# Reading an antibody interface with YunG

The starting design is an antibody Fv that sits mainly against the N-terminal helix of the bacterial protein YunG. Every structure and outcome here is computed, and nothing has been measured.

Target: MDHVQRKQIYEALIKSWSIETSSKWTIENPAKGQCGVTALVVQDIYGGEIKKTKVRKAWHFYNFIDGQRFDFTEAQFNEKLNYMDIESNREEAFADTNEKQYSMLKKKITKELKLSFDS

Starting design: VH: QVQLVQSGAEVKKPGSSVKVSCKASGGTLIADTFHWVRQAPGQGLEYLGYILPGLGDTNYNEKFKGRVTITADKSTSTAYMELSSLRSEDTAVYYCARDDLKRKVSALPYWGQGTMVTVSS VL: DVVMTQSPLSLPVTLGQPASISCRSSQSLLSSFGDNILYWFQQRPGQSPRRLIYKASNRDSGVPDRFSGSGSGTDFTLKISRVEAEDVGVYYCMQAVQVPYTFGQGTKLEIK

Computed backbone of the complex, before any changes:
């Protein structure tokens, strides 16, 4: 994933995250509760692997693309994460979200990525 | 509107360090990239690097060989640029710039007033 | 690093006449989404830079319509249809395809 792609997907995620993609969403923390749904949609677009790490008592999901970690939802946490990079999959990431939230994020992201940024 | 206010001018000796601050208002820190650019007297613009706090991502111009460190404090909406092992050629105006994702503007749309750093013995 | 080359470096212009500034990159600035990741800045004497044009051809809000950008890939142009006294300053192109972002050398526009 190159610099432009990484920046564009993150900006599209910020604009697409809402209460409809996570019940924990706020303006101040738009990434909160979004890690499973985000990992799934990013994998849909860029392929790669889903990996996980433990944060407190819960699993946190993120992407590995071309051997590089991409955690688009890291900002939901106020602490530095200890990335264990444990193998995961779509089934585990889906357990962190639901079909309605996933379909909503996928729809919004597809729309945002067809529109150029800086417009 | 995004407003960027930088710390005041500094005079430094060679071999020391400087830390310039850039306080932002009116934007969303989590998604907004902070950039640092400098301009030596009578010269062009030179990019130092950025921080994107939402990704935990920093990236530096390798020309500075690890002398530059860019950080951010989410609680105060403030970015910092520290340049170490100062040389006379580091004498420049240091600018911060910030994106505004809420308005879908990126690539340095908003600039601070600049901070003059003078390195002299 | 992507090398950005501006021409001319000094541009004396008669008030009311057009001005044209060329910017050439050492590699294509097209993104995978089809945008040219190329930007134009103006720096008036004693001021911070101000962005004029984003993604090669789009004017920022508040920028007069006498400014226009064009080009694709490696060749870009900033045009001022009728130069005004307030246009005096230095103009920079910049690429944001990869880090470090790089600027052209600057073009100093003066009224002759």
């Amino acid at each position: 994933m190159d610099h432009v792609q990484r920046k564009q997907i993150y900006e599209a995620l910020i604009k697409s995250w809402s209460i409809e993609t996570s019940s924990k969403w706020t303006i101040e923390n738009p990434a909160k509760g979004q890690c499973g749904v985000t990992a799934l949609v990013v994998q849909d677009i860029y392929g790669g692997e889903i990996k996980k790490t433990k944060v407190r008592k819960a699993w946190h999901f993120y992407n590995f693309i071309d051997g590089q970690r991409f955690d688009f939802t890291e900002a939901q946490f106020n602490e530095k994460l200890n990335y264990m990079d444990i193998e995961s999959n779509r089934e585990e990431a889906f357990a962190d979200t639901n079909e309605k939230q996933y379909s909503m994020l996928k729809k919004k992201i597809t729309k945002e990525l067809k529109l150029s940024f800086d417009s | 509107q995004v407003q960027l206010v930088q710390s005041g001018a500094e005079v430094k000796k060679p071999g020391s360090s400087v830390k310039v601050s850039c306080k932002a208002s009116g934007g969303t820190l989590i998604a907004d990239t902070f950039h640092w650019v400098r301009q030596a007297p009578g010269q062009g613009l030179e990019y130092l690097g950025y921080i994107l706090p939402g990704l935990g991502d920093t990236n530096y111009n390798e020309k500075f060989k690890g002398r530059v460190t860019i950080t951010a404090d989410k609680s105060t909406s403030t970015a910092y640029m520290e340049l170490s092992s100062l040389r006379s050629e580091d004498t420049a105006v240091y600018y911060c710039a910030r994106d505004d994702l809420k308005r879908k503007v990126s690539a340095l749309p908003y600039w601070g007033q600049g901070t003059m750093v003078t390195v002299s013995s | 690093d992507v090398v950005m080359t501006q021409s001319p470096l000094s541009l004396p212009v008669t008030l009311g006449q057009p001005a044209s500034i060329s910017c050439r990159s050492s590699q294509s600035l097209l993104s995978s989404f089809g945008d040219n990741i190329l930007y134009w800045f103006q720096q008036r004497p004693g001021q911070s830079p101000r962005r004029l044009i984003y993604k090669a051809s789009n004017r920022d809000s508040g920028v007069p319509d006498r400014f226009s950008g064009s080009g694709s890939g490696t060749d870009f142009t900033l045009k001022i249809s009728r130069v005004e006294a307030e246009d005096v300053g230095v103009y920079y192109c910049m690429q944001a395809v990869q880090v470090p972002y790089t600027f052209g050398q600057g073009t100093k526009l003066e009224i002759k």

HC and LC denote the heavy and light chains, each numbered sequentially. HC I30, A31, L52 and L55 cover a largely nonpolar target patch of Y10, I14, P30, F72 and A75. Salt bridges join HC D57, D99 and K104 to target R6, K7 and E112, respectively. LC Y101, I37 and F33 follow the helix, meeting target H3, V4 and Q8. Each variant is built from and compared with the current lead, initially this design.

## 1. HC V105->Y

HC V105->Y is predicted to be beneficial and is carried forward. The valine in CDR-H3 has no steady partner, whereas tyrosine lies against target V4 and Q8 and makes a backbone hydrogen bond with E11. Its greater reach probably outweighs the lost packing between HC K104 and target K15.

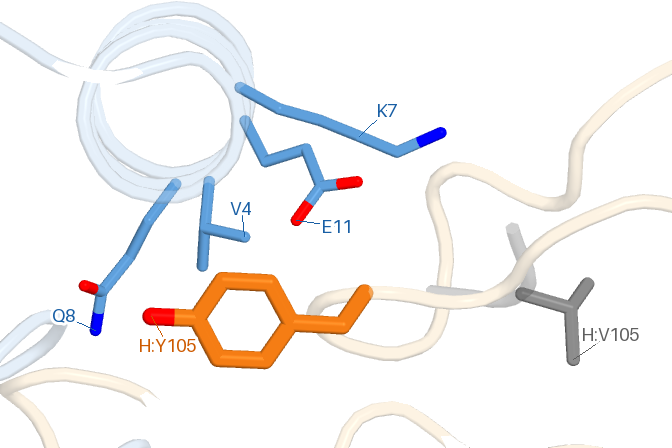
HC V105->Y beside target V4, K7, Q8 and E11, with the old side chain gray, the new one orange and target residues blue. Dashes in these pictures mark polar contacts in a single prediction; the text counts only contacts that most of the models share.

## 2. LC I37->L and V99->D

With LC I37->L and V99->D, the design ranks far lower. In the current lead, I37 of CDR-L1 rests on target V4, and V99 of CDR-L3 grazes target H3. The variant cannot be placed reliably, and this pair alone does not show which replacement is responsible.

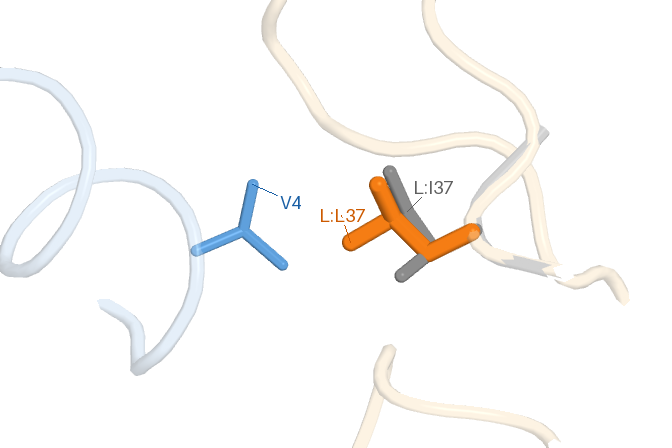
LC I37->L near target V4, overlaid on the earlier pose.

## 3. LC Y101->E

LC Y101->E ranks lower. The CDR-L3 tyrosine both packs against and hydrogen bonds to target H3, which glutamate hardly reaches. HC Y50 gains a hydrogen bond to that histidine, but HC Y105 loses contacts with target Q8 and E11, suggesting that removing the ring unsettles this interface more widely.

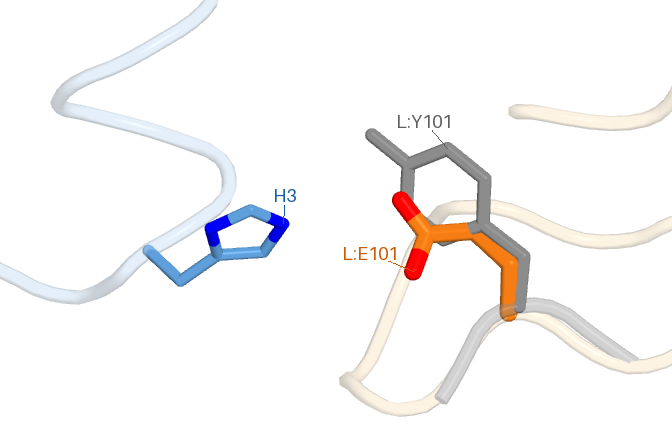
LC Y101->E beside target H3.

## 4. LC V99->D

On its own, LC V99->D is predicted to be strongly deleterious. Valine only brushes target H3, yet aspartate leaves no dependable binding geometry. That slight contact does not explain the loss, although burying a charge may be costly. This replacement could account for variant 2 by itself.

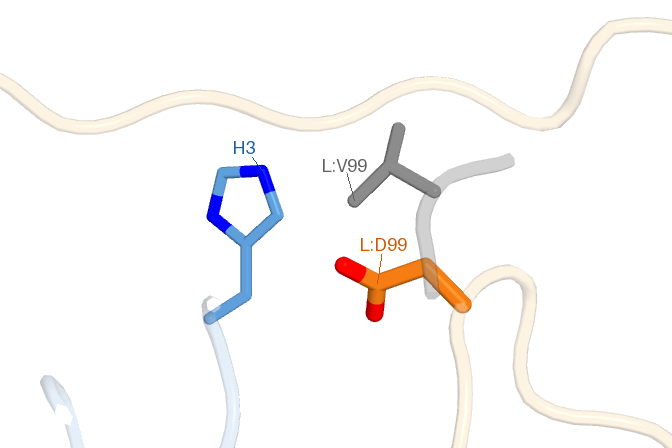
LC V99->D near target H3.

## 5. HC G54->D

HC G54->D drops the ranking sharply. This CDR-H2 glycine shares a main-chain hydrogen bond with target A75, and with aspartate the docking becomes uncertain. The loop may need glycine's small size or its unusual backbone freedom.

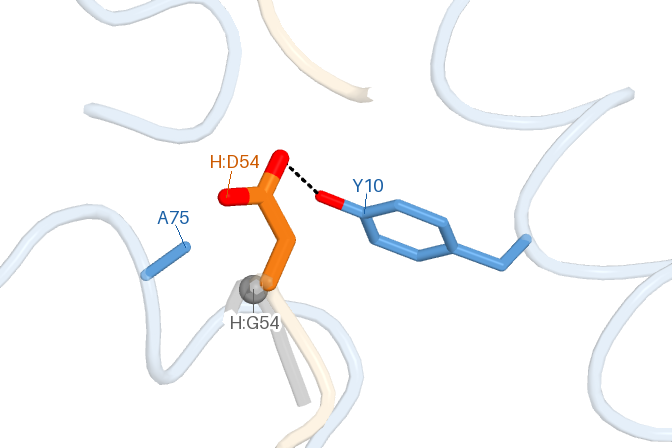
HC G54->D with target Y10 and A75.

## 6. HC I30->L and D57->S

Together, HC I30->L and D57->S rank much lower. I30 in CDR-H1 ordinarily touches target A75 and has a backbone hydrogen bond with target Y10, while D57 in CDR-H2 pairs with target R6. No convincing complex emerges. Losing the salt bridge is a plausible cause, but the two effects are not separated.

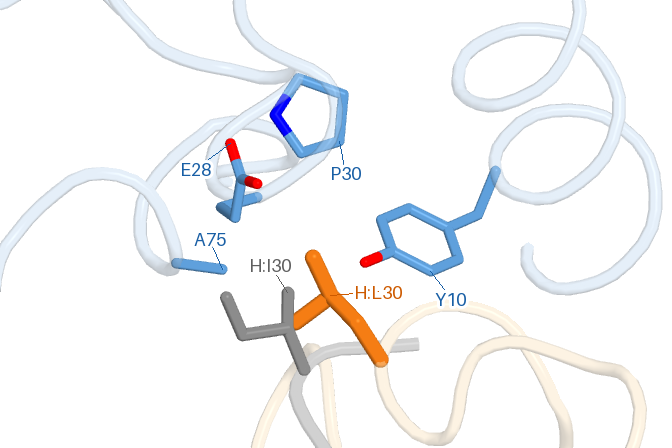
HC I30->L among target Y10, E28, P30 and A75.

## 7. HC L101->K

HC L101->K is predicted to be neutral, so leucine stays. This CDR-H3 position trades packing against target E11 for a backbone hydrogen bond with target K15, while HC G54 loses its bond to target A75. The changes appear to cancel.

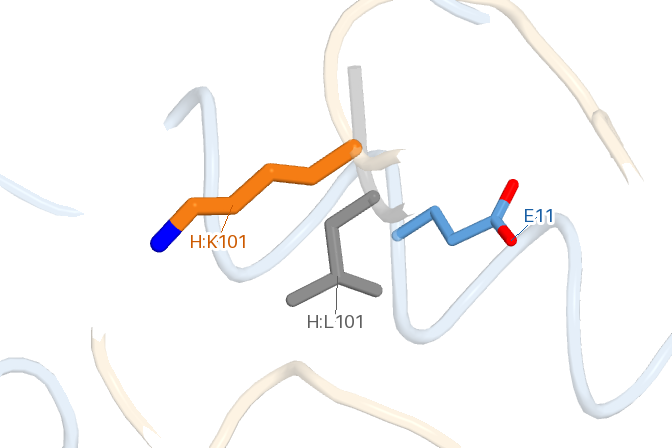
HC L101->K beside target E11.

## 8. LC Y101->A

A large fall in rank follows LC Y101->A. A methyl group cannot supply the ring surface or hydrogen bond that tyrosine offers target H3, which may be why the antibody has no well-defined placement.

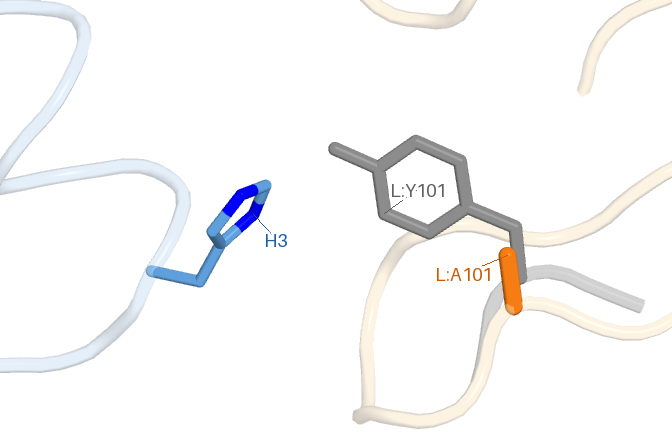
LC Y101->A near target H3.

## 9. HC G54->R and LC S32->A

The combination of HC G54->R and LC S32->A is predicted to be highly deleterious. The glycine bonds to target A75, while the CDR-L1 serine only skims target Q5, and the variant's own contacts are unresolved. Given variant 5, losing glycine is the likelier cause, though it is not isolated here.

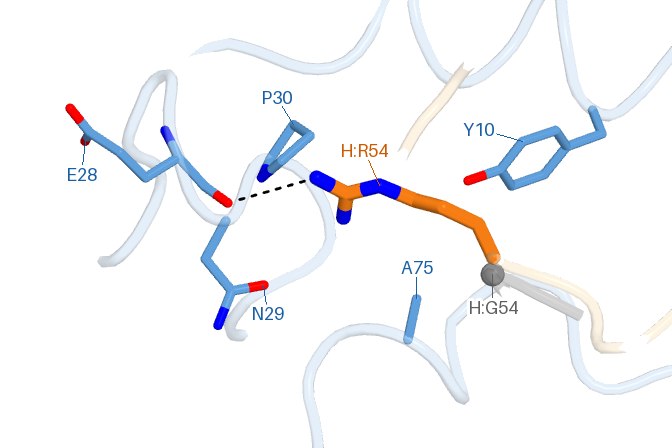
HC G54->R with target Y10, E28, N29, P30 and A75.

## 10. HC D57->K

HC D57->K ranks far below the current lead. A positive charge replaces the acid that pairs with target R6, and no trustworthy pose remains. Repulsion in place of attraction is the natural inference.

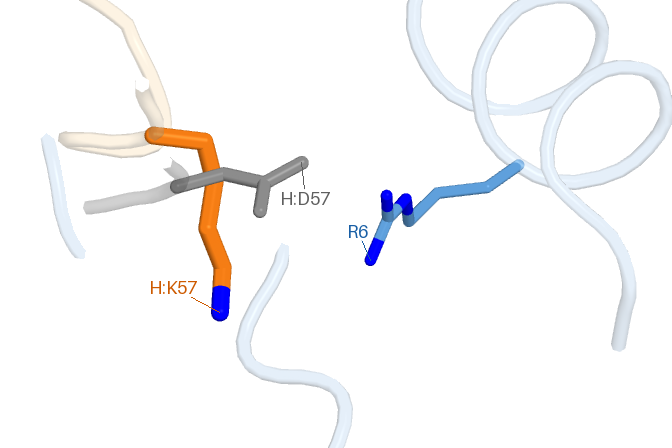
HC D57->K beside target R6.

## 11. HC K102->R

HC K102->R ranks far higher and gives the new current lead. Lysine in CDR-H3 scarcely meets target K15, whereas arginine hydrogen bonds to the backbone of target I27. Its guanidinium group, with several donors, seems suited to reaching this loop.

The gain may also reflect wider shifts. HC Y50, L55 and L101 add contacts with target H3, R6 and I14, respectively, while the losses include the salt bridge from HC D99 to target K7 and the bond from HC G54 to target A75.

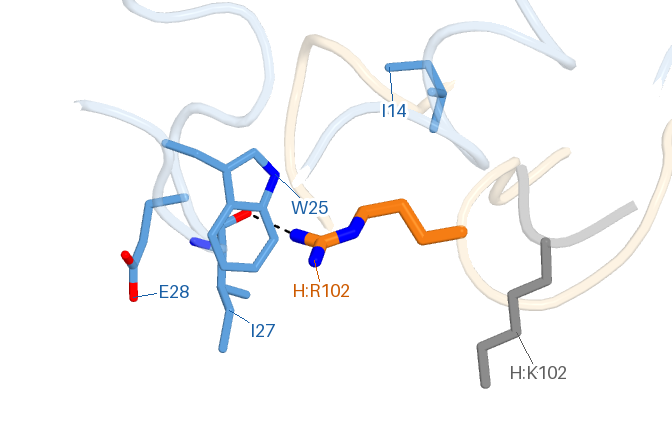
HC K102->R among target I14, W25, I27 and E28.

## 12. HC T33->Y and LC S32->V

Pairing HC T33->Y with LC S32->V lowers the rank greatly. The CDR-H1 tyrosine adds packing against target K7, but valine, though still touching target Q5, cannot keep the hydrogen bond that serine now makes there. HC L101 also loses contacts with target I14 and K15. Either added bulk or the missing hydroxyl could be responsible.

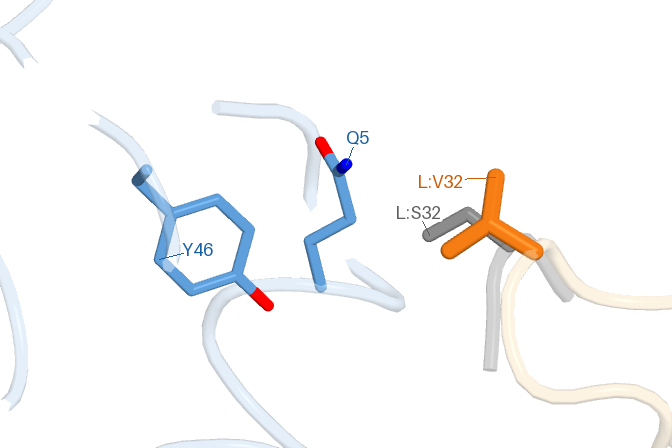
LC S32->V with target Q5 and Y46.

## 13. LC I37->L and Y101->E

LC I37->L and Y101->E are jointly predicted to be beneficial, and both are kept. Leucine sits more loosely on target V4, and glutamate leaves target H3 for a salt bridge with K7. HC Y50 and L52 also close around that lysine, HC D57 bonds to target H3, and HC R102 loses its bond to target I27.

The same glutamate ranks lower in variant 3, where it lacks this bridge. Its value apparently depends on context, which now includes LC L37 and HC R102.

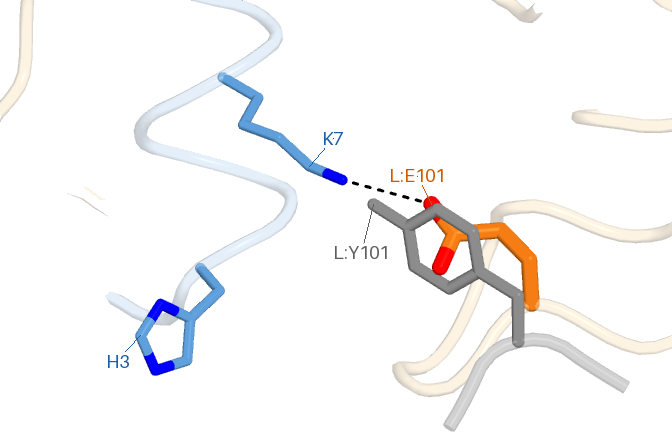
LC Y101->E with target H3 and K7.

## 14. HC I30->L and LC L37->S

The variant carrying HC I30->L and LC L37->S ranks much lower. HC L30 preserves the contacts with target Y10, P30 and A75, but LC S37 loses the light touch on target V4 and Q8. Two CDR-H3 backbone bonds to target K15 also disappear. Nonpolar bulk at LC 37 may support neighboring loops, although the heavy-chain replacement cannot be cleared.

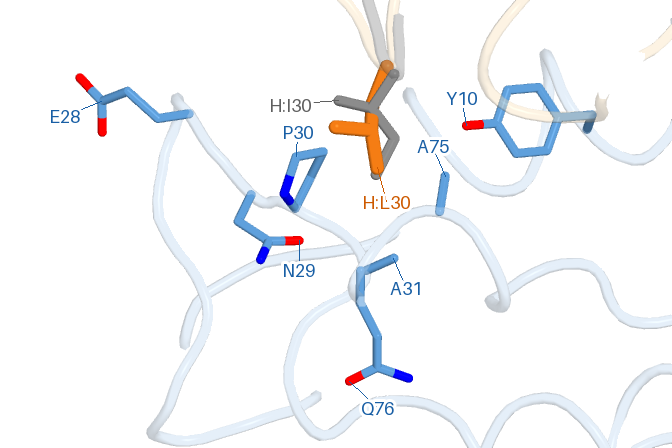
HC I30->L near target Y10, P30, A75 and their neighbors.

## 15. HC R102->G and LC D35->H

HC R102->G with LC D35->H is predicted to be severely deleterious. In the current lead, the arginine lightly touches target I14 and I27, and the CDR-L1 aspartate pairs with target K114. The variant docks ambiguously, perhaps through a more flexible CDR-H3, the missing charge, or both.

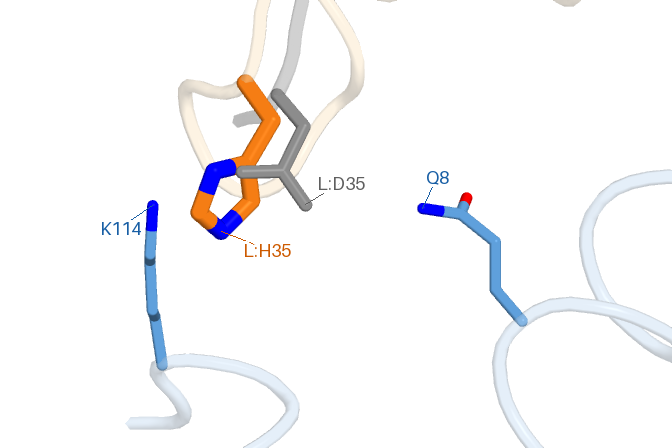
LC D35->H near target Q8 and K114, overlaid on the earlier pose.

## 16. HC K104->E and LC A96->Y

HC K104->E and LC A96->Y leave the rank about level, and neither is kept. HC 104 bonds to target K15 through backbone both before and after, which may explain why charge reversal is tolerated. The CDR-L3 tyrosine remains marginal, brushing target K7 as well as V4.

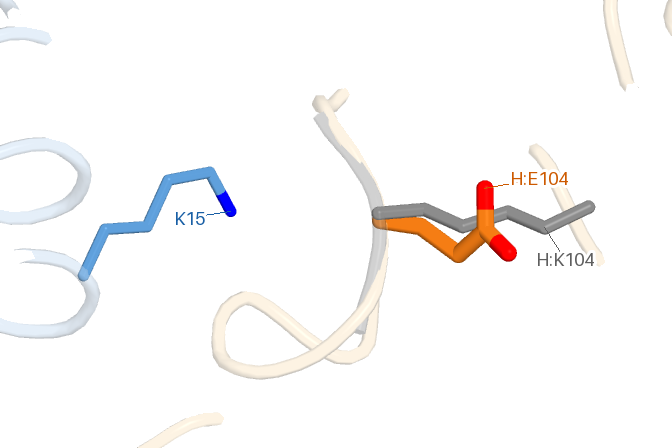
HC K104->E beside target K15.

## 17. HC D57->K

Applied to the current lead, HC D57->K again ranks far lower. Aspartate's hydrogen bond to target H3 is lost, and lysine lies against the positively charged target R6. Backbone bonds to target R6 and K15 also vanish. This supports the repulsion inferred in variant 10.

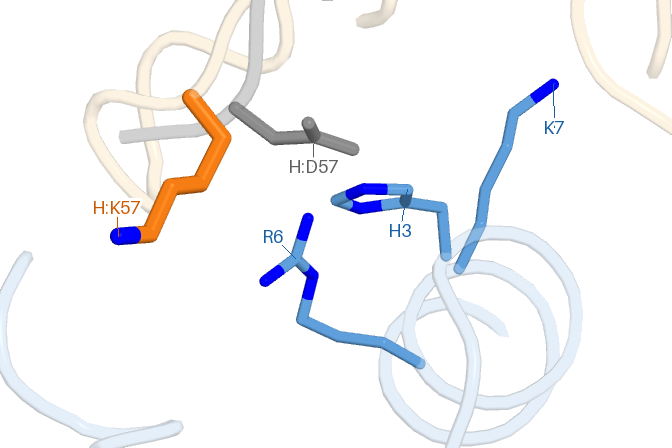
HC D57->K with target H3, R6 and K7.

## The resulting design and what the predictions favor

Variant 13 is the best overall and ranks far above the start, with a confidently predicted interface. It carries HC V105->Y, HC K102->R, LC I37->L and LC Y101->E.

Final design: VH: QVQLVQSGAEVKKPGSSVKVSCKASGGTLIADTFHWVRQAPGQGLEYLGYILPGLGDTNYNEKFKGRVTITADKSTSTAYMELSSLRSEDTAVYYCARDDLRRKYSALPYWGQGTMVTVSS VL: DVVMTQSPLSLPVTLGQPASISCRSSQSLLSSFGDNLLYWFQQRPGQSPRRLIYKASNRDSGVPDRFSGSGSGTDFTLKISRVEAEDVGVYYCMQAVQVPETFGQGTKLEIK

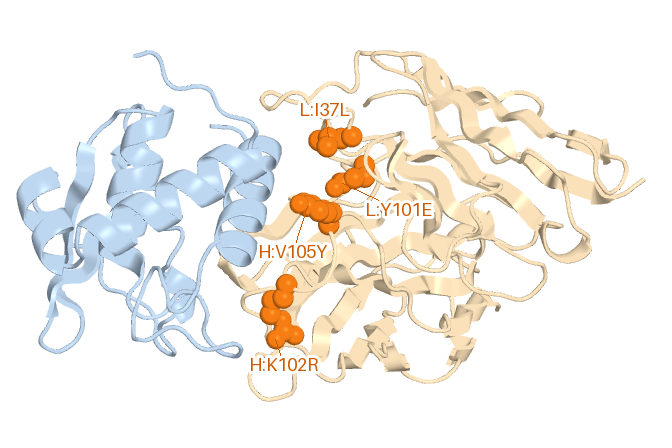
The final complex, with the target pale blue, the binder pale orange and side chains that differ from the start as orange spheres.

The predictions favor nonpolar cover around target Y10, supplied by HC I30, L52, L55 and L101, and an aromatic LC F33 against target Q8, I9, L113 and L115. In CDR-H3 they prefer arginine at HC 102 and tyrosine at HC 105, although their partners shift: the tyrosine ends up packing against target K15 and hydrogen bonding to E112.

Acidic and polar groups complete the modelled interface. HC D57 sits by target H3 and R6, LC D35 pairs with target K114, and LC S32 bonds to target Q5. LC 101 suits either a tyrosine on target H3 or, alongside LC L37 and HC R102, a glutamate reaching target K7.

The clearest things to avoid are a positive charge at HC 57, aspartate at LC 99, alanine at LC 101 and loss of glycine at HC 54. Keeping HC I30, a small HC 33 and a nonpolar LC 37 also looks prudent, though that evidence comes only from paired replacements.